Tuning an antibody Fv against ribosomal protein L7ae

The most distinctive residue of this site was a loop glutamine, touched by both chains of the starting antibody. It belongs to the target, 50S ribosomal protein L7ae from Negativicutes. Every structure and binding outcome here was computed, not measured.

Target: MNDQKLASLLGLAQKAGKIASGELSVEKAVKSGKARLIIIASDSSDGTKKKYRDMSQYYQVPLHEVLTKQQLGNCIGKEYRAALTIVDKGFSNAVLKALMQ

Starting Fv: VH: EVKLVESGGGLVKPGGSLKLSCAASGFDDLVYKMSWVRQTADKRLEWVASIWGTGNAYYSGSVKGRFTISRDIARNILYLQMSSLRSEDTAMYYCARAEIYRRPLDHWGQGTLVTVSS VL: DVVVTQTPLSLPVSLGDQASISCRSSEVVQDPDGNTLLEWYLQKPGQSPKLLIYKASNRAPGVPDRFSGSGSGTDFTLKISRVEAEDLGVYYCFDALRPPFKFGGGTKLEIK

Backbone model:
Amino acid sequence: MNDQKLASLLGLAQKAGKIASGELSVEKAVKSGKARLIIIASDSSDGTKKKYRDMSQYYQVPLHEVLTKQQLGNCIGKEYRAALTIVDKGFSNAVLKALMQ
Amino acid sequence: EVKLVESGGGLVKPGGSLKLSCAASGFDDLVYKMSWVRQTADKRLEWVASIWGTGNAYYSGSVKGRFTISRDIARNILYLQMSSLRSEDTAMYYCARAEIYRRPLDHWGQGTLVTVSS
Amino acid sequence: DVVVTQTPLSLPVSLGDQASISCRSSEVVQDPDGNTLLEWYLQKPGQSPKLLIYKASNRAPGVPDRFSGSGSGTDFTLKISRVEAEDLGVYYCFDALRPPFKFGGGTKLEIK
């Protein structure tokens, strides 16, 4: 996996306004059908991971654990972020392809 | 072309284990959701399990705790590890593909037969 | 769990007849985007199932326009305007909204 390529893609998606980040924003995007891919930080608590895994299953949105909370926040110009979601199909597909590496 | 080829079916005794494989080609692995669907002798279809390219897995109640779906992403192979097999698990097992954004099962393999009998 | 009920179980027809198959889900089949994730599959003799209709009414690529899907909420219908010999087989509806995903019991379309 190429963390630099992933971080660059997340940064571009944020600049394009295609990222929802933080618990409330991610939950809203998932429940409204806008979310295309959920990303949670690998160092998130077990409770946080369970919450998003349950959300992923119920609303049928793919989910991946990657990076740390610090790295995830940095990718989008924020401080710590346990979770974010991509609300654009094109960016989601590009990120998924980068994760295959 | 999208091609799905199942293998690993056979005769197994109740309580036994079996691992099914589905060799996939002609598409990017992570962009697609992969599923196992089985067909019993009475022709009923039952969804068994699905896995996203990201590794999230989902199971029907009838197999949860006994079956494990997994993927070898590099080799583009889908697996179904079956344990604690019962006579009710006797079926033709199909692998099937869907694109991740609520797309239907648009490609199916030809199936592999699992028979659970004493 | 969702229960998906298909009627009739067997549908004998003459070639050229209209055919109608009903599907009912015990829960509303609609996602947060407003899409109705109800699908229809056809399994011809000796073959694997193949996608026929998705999102209740959209024909899959290559499916003739004599096939039409309709319905919303919990009640759905597949219609064949003029049955041809290649249409014979078992038809399944599928509630694809949420796991556990459920197929209908099947409808065998066969010649009288």
């Amino acid at each position: 996996m190429n963390d630099q390529k992933l971080a660059s893609l997340l940064g571009l998606a944020q600049k394009a306004g295609k990222i929802a980040s933080g618990e409330l924003s991610v939950e809203k995007a998932v429940k409204s059908g806008k979310a295309r891919l959920i990303i949670i930080a690998s160092d998130s608590s077990d409770g946080t991971k369970k919450k998003y895994r349950d959300m992923s299953q119920y609303y049928q949105v793919p989910l991946h654990e990657v990076l740390t909370k610090q790295q995830l926040g940095n990718c989008i110009g924020k401080e710590y972020r346990a979770a974010l979601t991509i609300v654009d199909k094109g960016f989601s597909n590009a990120v998924l392809k980068a994760l295959m590496q | 072309e999208v091609k799905l080829v199942e293998s690993g079916g056979g005769l197994v005794k109740p309580g036994g284990s079996l691992k099914l494989s589905c060799a996939a080609s002609g598409f990017d692995d992570l962009v697609y959701k992969m599923s196992w669907v089985r067909q019993t002798a009475d022709k009923r279809l039952e969804w068994v399990a699905s896995i996203w390219g990201t590794g999230n897995a989902y199971y029907s109640g009838s197999v949860k705790g006994r079956f494990t779906i997994s993927r070898d992403i590099a080799r583009n192979i889908l697996y179904l590890q079956m344990s604690s097999l019962r006579s009710e698990d006797t079926a033709m097992y199909y692998c099937a593909r869907a694109e991740i954004y609520r797309r239907p099962l648009d490609h199916w393999g030809q199936g592999t037969l699992v028979t659970v009998s004493s | 769990d969702v229960v998906v009920t298909q009627t009739p179980l067997s549908l004998p027809v003459s070639l050229g007849d209209q055919a109608s198959i009903s599907c009912r889900s015990s829960e509303v089949v609609q996602d947060p985007d407003g899409n109705t994730l109800l699908e229809w599959y056809l399994q011809k003799p000796g073959q694997s199932p193949k996608l026929l209709i998705y999102k209740a009414s959209n024909r899959a690529p290559g499916v003739p326009d004599r096939f039409s899907g309709s319905g919303s909420g919990t009640d759905f219908t597949l219609k064949i305007s003029r049955v041809e010999a290649e249409d014979l087989g078992v038809y399944y509806c599928f509630d694809a909204l949420r796991p556990p995903f459920k197929f209908g019991g099947g409808t065998k379309l066969e010649i009288k």

Binder residues carry H: or L: for the heavy or light chain, and unprefixed residues are the target's, so that glutamine is Gln60. Numbering is sequential along each chain and follows no antibody scheme. The starting Fv served as the first running best.

1. L:L97I/L:R98S changed neighbours in CDR-L3. L:Leu97 had only grazed Gln60, while L:Arg98 had rested on target Tyr58 and hydrogen-bonded to its backbone. Against the running best, the mutant roughly tied on predicted affinity and was not kept. L:Ile97 brushed Tyr58 and Gln60, and L:Ser98 hardly reached Tyr58. New heavy-chain contacts with Gln60, Val61 and Met100 may have offset the lost arginine interactions.

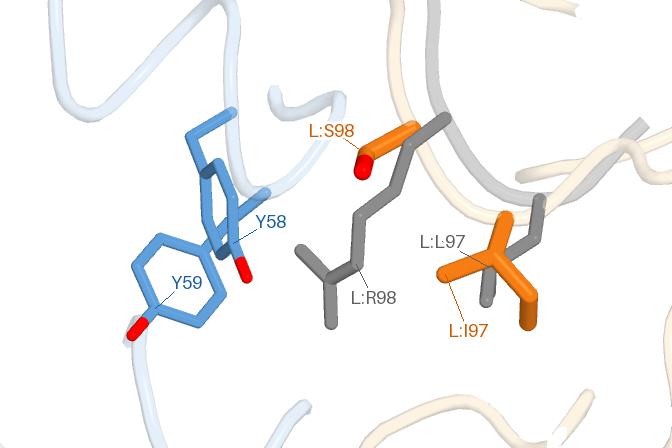
L:L97I/L:R98S near target Tyr58 and Tyr59, with old side chains gray, new ones orange and target residues blue. In every panel, a dashed line is a polar contact in that particular model; the text goes by what most predictions agree on, which may be fewer bonds.

2. H:Y58W/L:P99D replaced a CDR-H2 tyrosine lying against Gln57 and a CDR-L3 proline touching Gln57 and Gln60. The predicted effect on target engagement was a large reduction relative to the running best. No reliable pose emerged, so there were no new contacts to read. The bulkier indole may have fitted poorly, or aspartate may have put charge and flexibility where a compact ring had served.

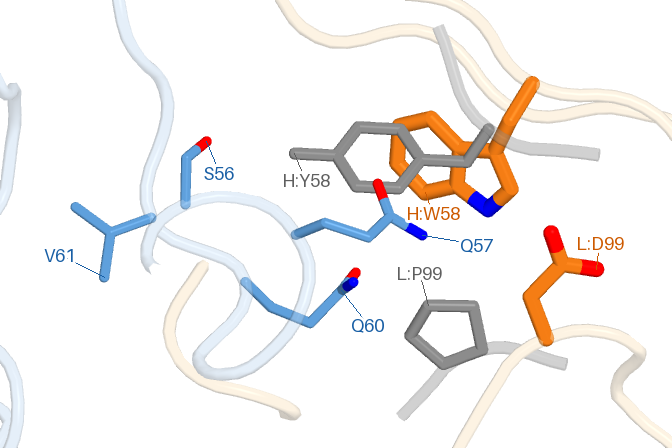
H:Y58W/L:P99D beside target Ser56, Gln57, Gln60 and Val61.

3. H:K33Q/H:W52Y altered two partners of Gln60. H:Lys33 in CDR-H1 had hydrogen-bonded to it, and H:Trp52 in CDR-H2 had covered it along with Pro62. Honestly, the mutant looked like a big step backward in the prediction. Its placement on the target was uncertain. A shorter, neutral glutamine might have missed the lysine's hydrogen bond, though the new tyrosine hydroxyl could also have been unwelcome.

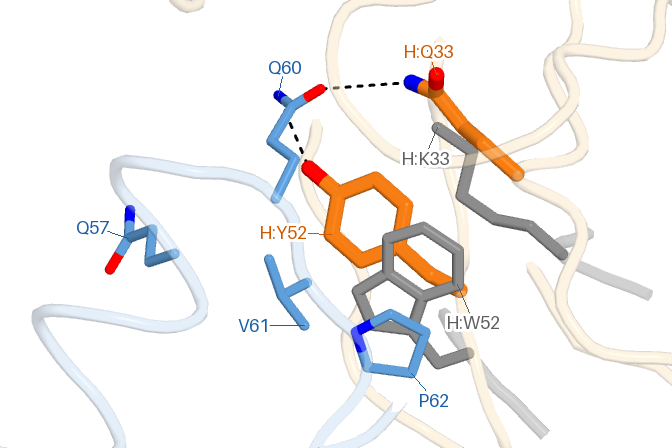
H:K33Q/H:W52Y with target Gln57, Gln60, Val61 and Pro62.

4. H:Y58D/L:D33Y exchanged the ring on Gln57 for an acid and put a ring in CDR-L1, where L:Asp33 had touched Gly33 and formed a salt bridge with Arg36. As a result, much predicted affinity was lost. The Fv found no convincing position. Giving up both a packing surface and a charge pair was a plausible cause, but their shares could not be separated.

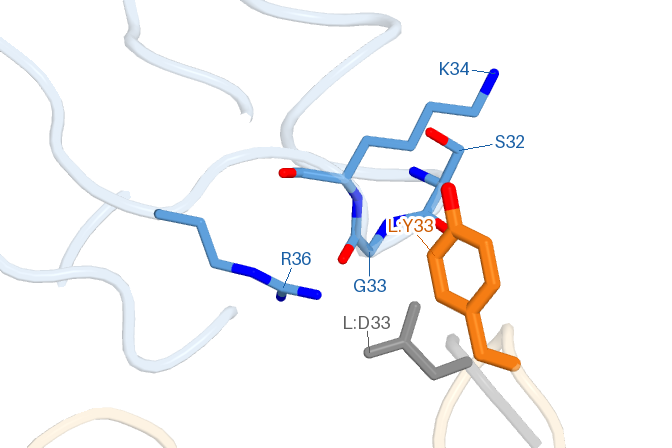
L:D33Y laid onto the earlier design's pose, near target Ser32, Gly33, Lys34 and Arg36.

5. L:D33N/L:F101K neutralised that same partner of Arg36 and replaced the CDR-L3 phenylalanine resting on Gln60. Given these changes, the mutant was expected to fall far short of the running best in binding. The modelled complex was too uncertain to interpret. Asparagine keeps aspartate's shape but cannot form a salt bridge, and lysine puts a flexible cation in place of a flat ring. Either could have hurt.

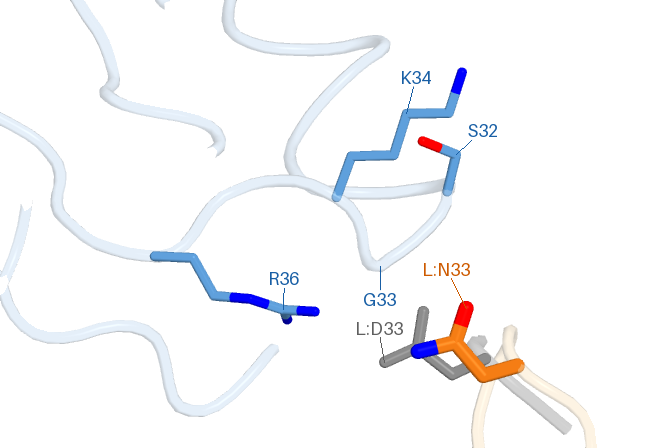
L:D33N superimposed on the earlier design's pose, with target Ser32, Gly33, Lys34 and Arg36.

6. H:T54N/L:P99G involved the proline on Gln57 and Gln60, plus H:Thr54 in CDR-H2, which had packed against Leu63 and His64 and made hydrogen bonds involving backbone atoms with both. Once the pair was introduced, the predicted interaction weakened sharply, leaving no trustworthy pose. Glycine may have loosened CDR-L3, and asparagine may have fitted the target strand less neatly than branched threonine.

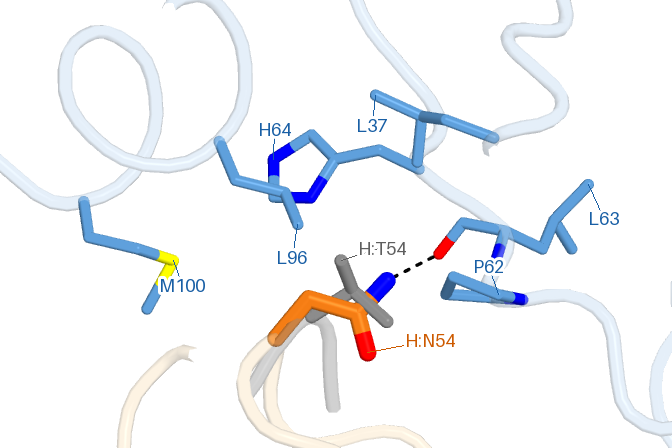
H:T54N among target Leu37, Pro62, Leu63, His64, Leu96 and Met100.

7. H:R102L/L:R98N removed two arginines that had hydrogen-bonded to the target backbone, H:Arg102 of CDR-H3 at Tyr59 and L:Arg98 at Tyr58. Against the running best, the mutant lost heavily on predicted affinity. It could not be placed with confidence. Since L:Arg98 had been dispensable in the first mutant, suspicion leaned toward H:Leu102, whose side chain cannot donate a hydrogen bond, although neither change was tested alone.

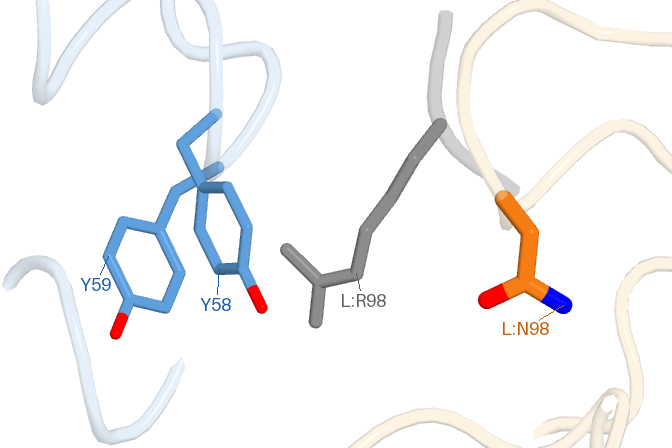
L:R98N overlaid on the earlier design's pose, beside target Tyr58 and Tyr59.

8. H:P104G/L:P32Q replaced two prolines. H:Pro104 in CDR-H3 had made no lasting target contact, while L:Pro32 in CDR-L1 had nestled against Lys31, Ser32, Gly33 and Tyr59. The predicted effect on target engagement was an improvement, and this became the running best. L:Gln32 gave up Lys31, kept the other contacts and hydrogen-bonded to the Tyr59 backbone. H:Gly104 stayed off the target, but H:Arg102 gained contact with Gln60 and H:Tyr101 left Arg36. The amide's new bond, a more flexible CDR-H3, or both could have helped.

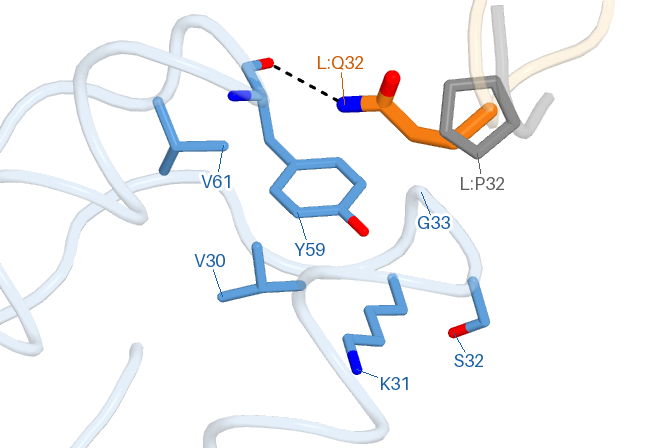
L:P32Q with target Lys31, Ser32, Gly33 and Tyr59.

9. H:D28L/L:Q32K changed that new glutamine together with H:Asp28 in CDR-H1, which by then lay against Met100. Frankly, the computed result looked like a major step backward. H:Leu28 had no steady contact, and L:Lys32 touched only Ser32, without the bond to Tyr59. Nearby Lys31 and Lys34 may have disfavoured another cation, while losing the aspartate removed a negative charge near Lys97.

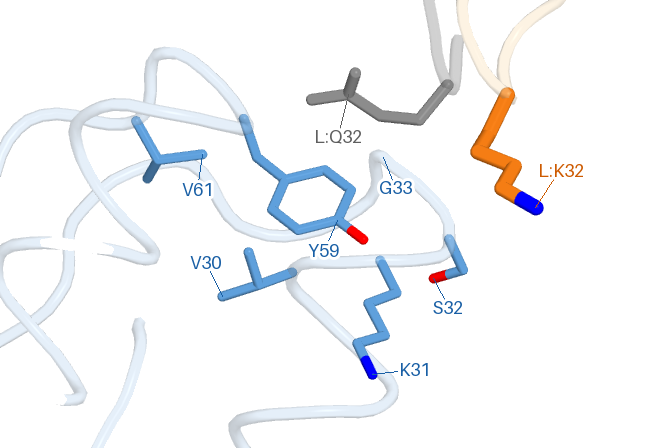
L:Q32K near target Lys31, Ser32, Gly33 and Tyr59.

10. H:L30Y/H:Y101F enlarged a CDR-H1 leucine that had touched Leu99 and Met100, and took the hydroxyl off a CDR-H3 tyrosine that had leaned on Lys89 and hydrogen-bonded to Asn93. As a result, predicted affinity was lost. H:Tyr30 retained only Met100, and H:Phe101 only Lys89. The missing hydrogen bond and reduced hydrophobic packing probably outweighed new light-chain interactions with Lys31 and Tyr58.

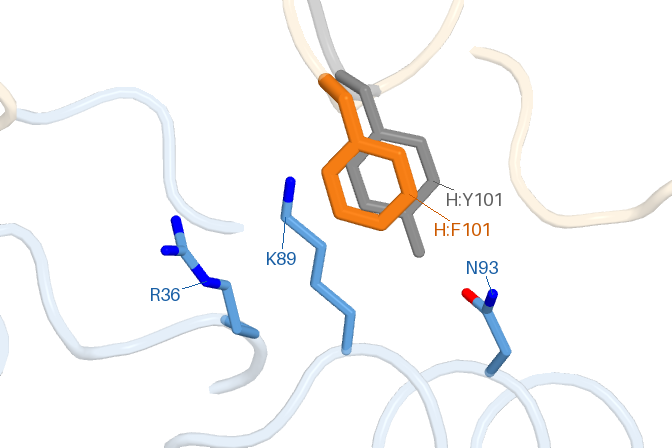
H:Y101F beside target Arg36, Lys89 and Asn93.

11. H:K33R/L:Q32R put arginine in place of both the lysine bonded to Gln60 and the glutamine bonded to the Tyr59 backbone. Given these changes, the mutant was expected to bind far less well than the running best. No dependable pose was found. The broad guanidinium may have crowded Gln60, or positive charge at L:32 may again have suited its lysine-rich surroundings poorly.

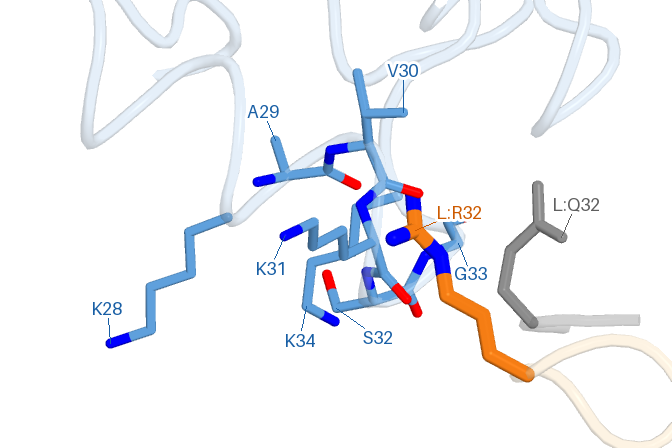
L:Q32R laid onto the earlier design's pose, along target Lys28 through Lys34.

12. H:W52F/H:N56Q stayed within CDR-H2, shrinking the ring over Gln60 and Pro62 and lengthening the amide that had touched Leu63. Once these were introduced, the predicted interaction strengthened, and both were carried into the new running best. H:Phe52 kept the tryptophan's partners, while H:Gln56 still touched Leu63 and now hydrogen-bonded to its backbone and to Ser56. The pose shifted, pairing H:Asp28 with Lys97 and settling H:Leu30 on Leu96 and Lys97. H:Thr54 lost its Leu63 bond and His64 packing, and H:Tyr58 lost a bond to Gln60. Glutamine's extra reach was a plausible contributor, though the smaller ring may have permitted the shift.

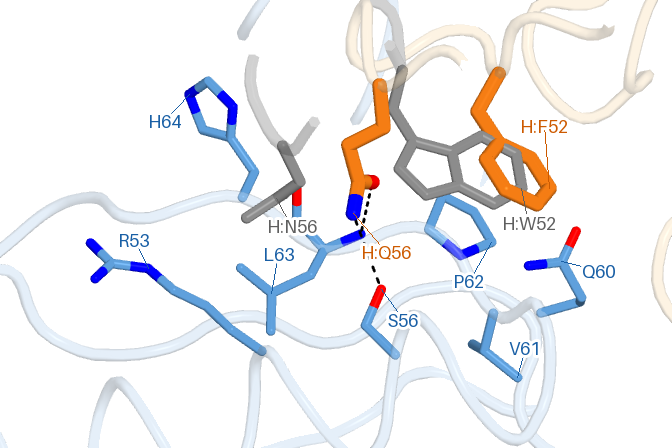
H:W52F/H:N56Q with target Ser56, Gln60, Pro62, Leu63 and His64.

13. H:Q56L/L:F101T replaced the amide bridging Ser56 and Leu63 and the light-chain ring on Gln60. Honestly, the prediction looked like a long step backward, and no credible binding geometry remained. Leucine cannot make the amide's hydrogen bonds, and threonine offers much less packing surface than phenylalanine, so either loss may have been responsible.

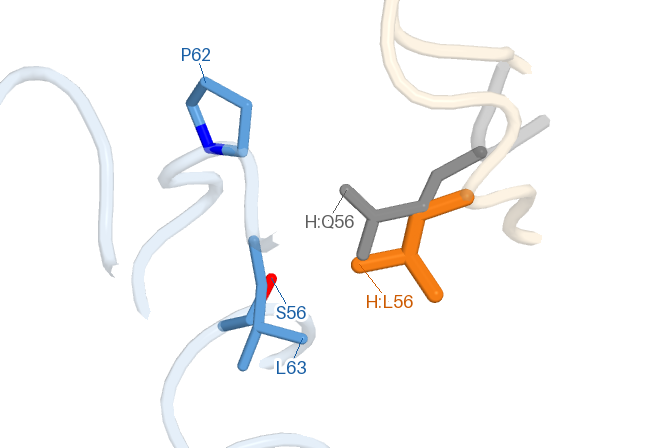
H:Q56L near target Ser56, Pro62 and Leu63.

14. H:Q56H/L:D31W changed the same bridging glutamine and a CDR-L1 aspartate lying against Tyr59. The modelled effect on target engagement was a steep reduction relative to the running best. H:His56 made no persistent contact, L:Trp31 still touched Tyr59, and L:Asp33 came away from Lys31. The stiffer imidazole apparently could not reproduce the bridge, and the indole may have disturbed its loop without finding new partners.

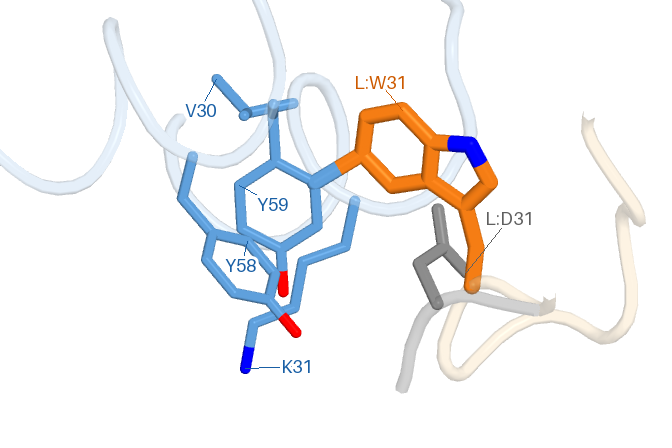
L:D31W beside target Val30, Lys31, Tyr58 and Tyr59.

15. H:G53A/L:R98T added a methyl to a CDR-H2 glycine that had skimmed Met100, and replaced the arginine that had been packed against and hydrogen-bonded to target Tyr58. Against the running best, the mutant won on predicted affinity and was kept. H:Ala53 still only skimmed Met100, L:Thr98 rested on Tyr58 without the bond, and H:Glu99 lost a salt bridge with Arg36. These contacts did not explain the gain, though less flexible residues might have lowered the cost of ordering the loops.

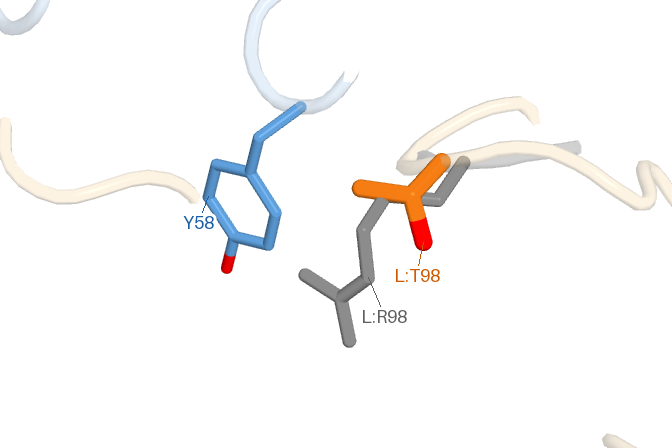
L:R98T next to target Tyr58.

That last mutant was the best overall, with far better predicted binding than the start and a confidently modelled interface. It carried H:W52F/H:G53A/H:N56Q/H:P104G and L:P32Q/L:R98T.

Final Fv: VH: EVKLVESGGGLVKPGGSLKLSCAASGFDDLVYKMSWVRQTADKRLEWVASIFATGQAYYSGSVKGRFTISRDIARNILYLQMSSLRSEDTAMYYCARAEIYRRGLDHWGQGTLVTVSS VL: DVVVTQTPLSLPVSLGDQASISCRSSEVVQDQDGNTLLEWYLQKPGQSPKLLIYKASNRAPGVPDRFSGSGSGTDFTLKISRVEAEDLGVYYCFDALTPPFKFGGGTKLEIK

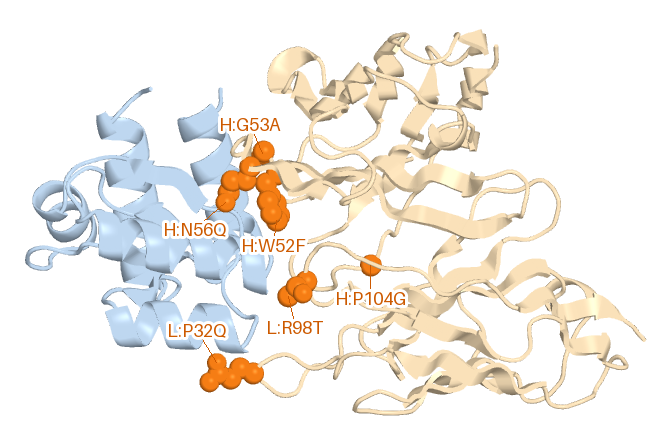
The whole final complex, with the target pale blue, the binder pale orange and side chains that differ from the start as orange spheres.

So what did this target want? Changes always came in pairs, so preferences at single positions remained inferences. At the centre, the predictions favoured surrounding Gln60 with a hydrogen-bonding lysine at H:33 and phenyl rings at H:52 and L:101, with H:Tyr58 against Gln57. On either side they favoured neutral glutamines, H:Gln56 reaching Ser56 and the Leu63 backbone, and L:Gln32 bonding to Tyr59. Compact threonines sufficed at H:54 on Leu63 and at L:98 on Tyr58.

Along the helix bearing Lys89 and Lys97, the final model paired acids with the lysines: H:Asp28 with Lys97, and H:Asp29 and H:Glu99 with Lys89. H:Leu30 and H:Val31 supplied aliphatic packing there, while H:Ile100 and H:Tyr101 lay against Arg36.

The predictions disfavoured mutants that put a cation at L:32, replaced the amide at H:56 with leucine or histidine, or removed the ring at L:101. They also argued for leaving H:Lys33, H:Tyr58, H:Arg102, L:Asp33 and L:Pro99 alone, since every pair that altered one of them left the Fv without a reliable pose.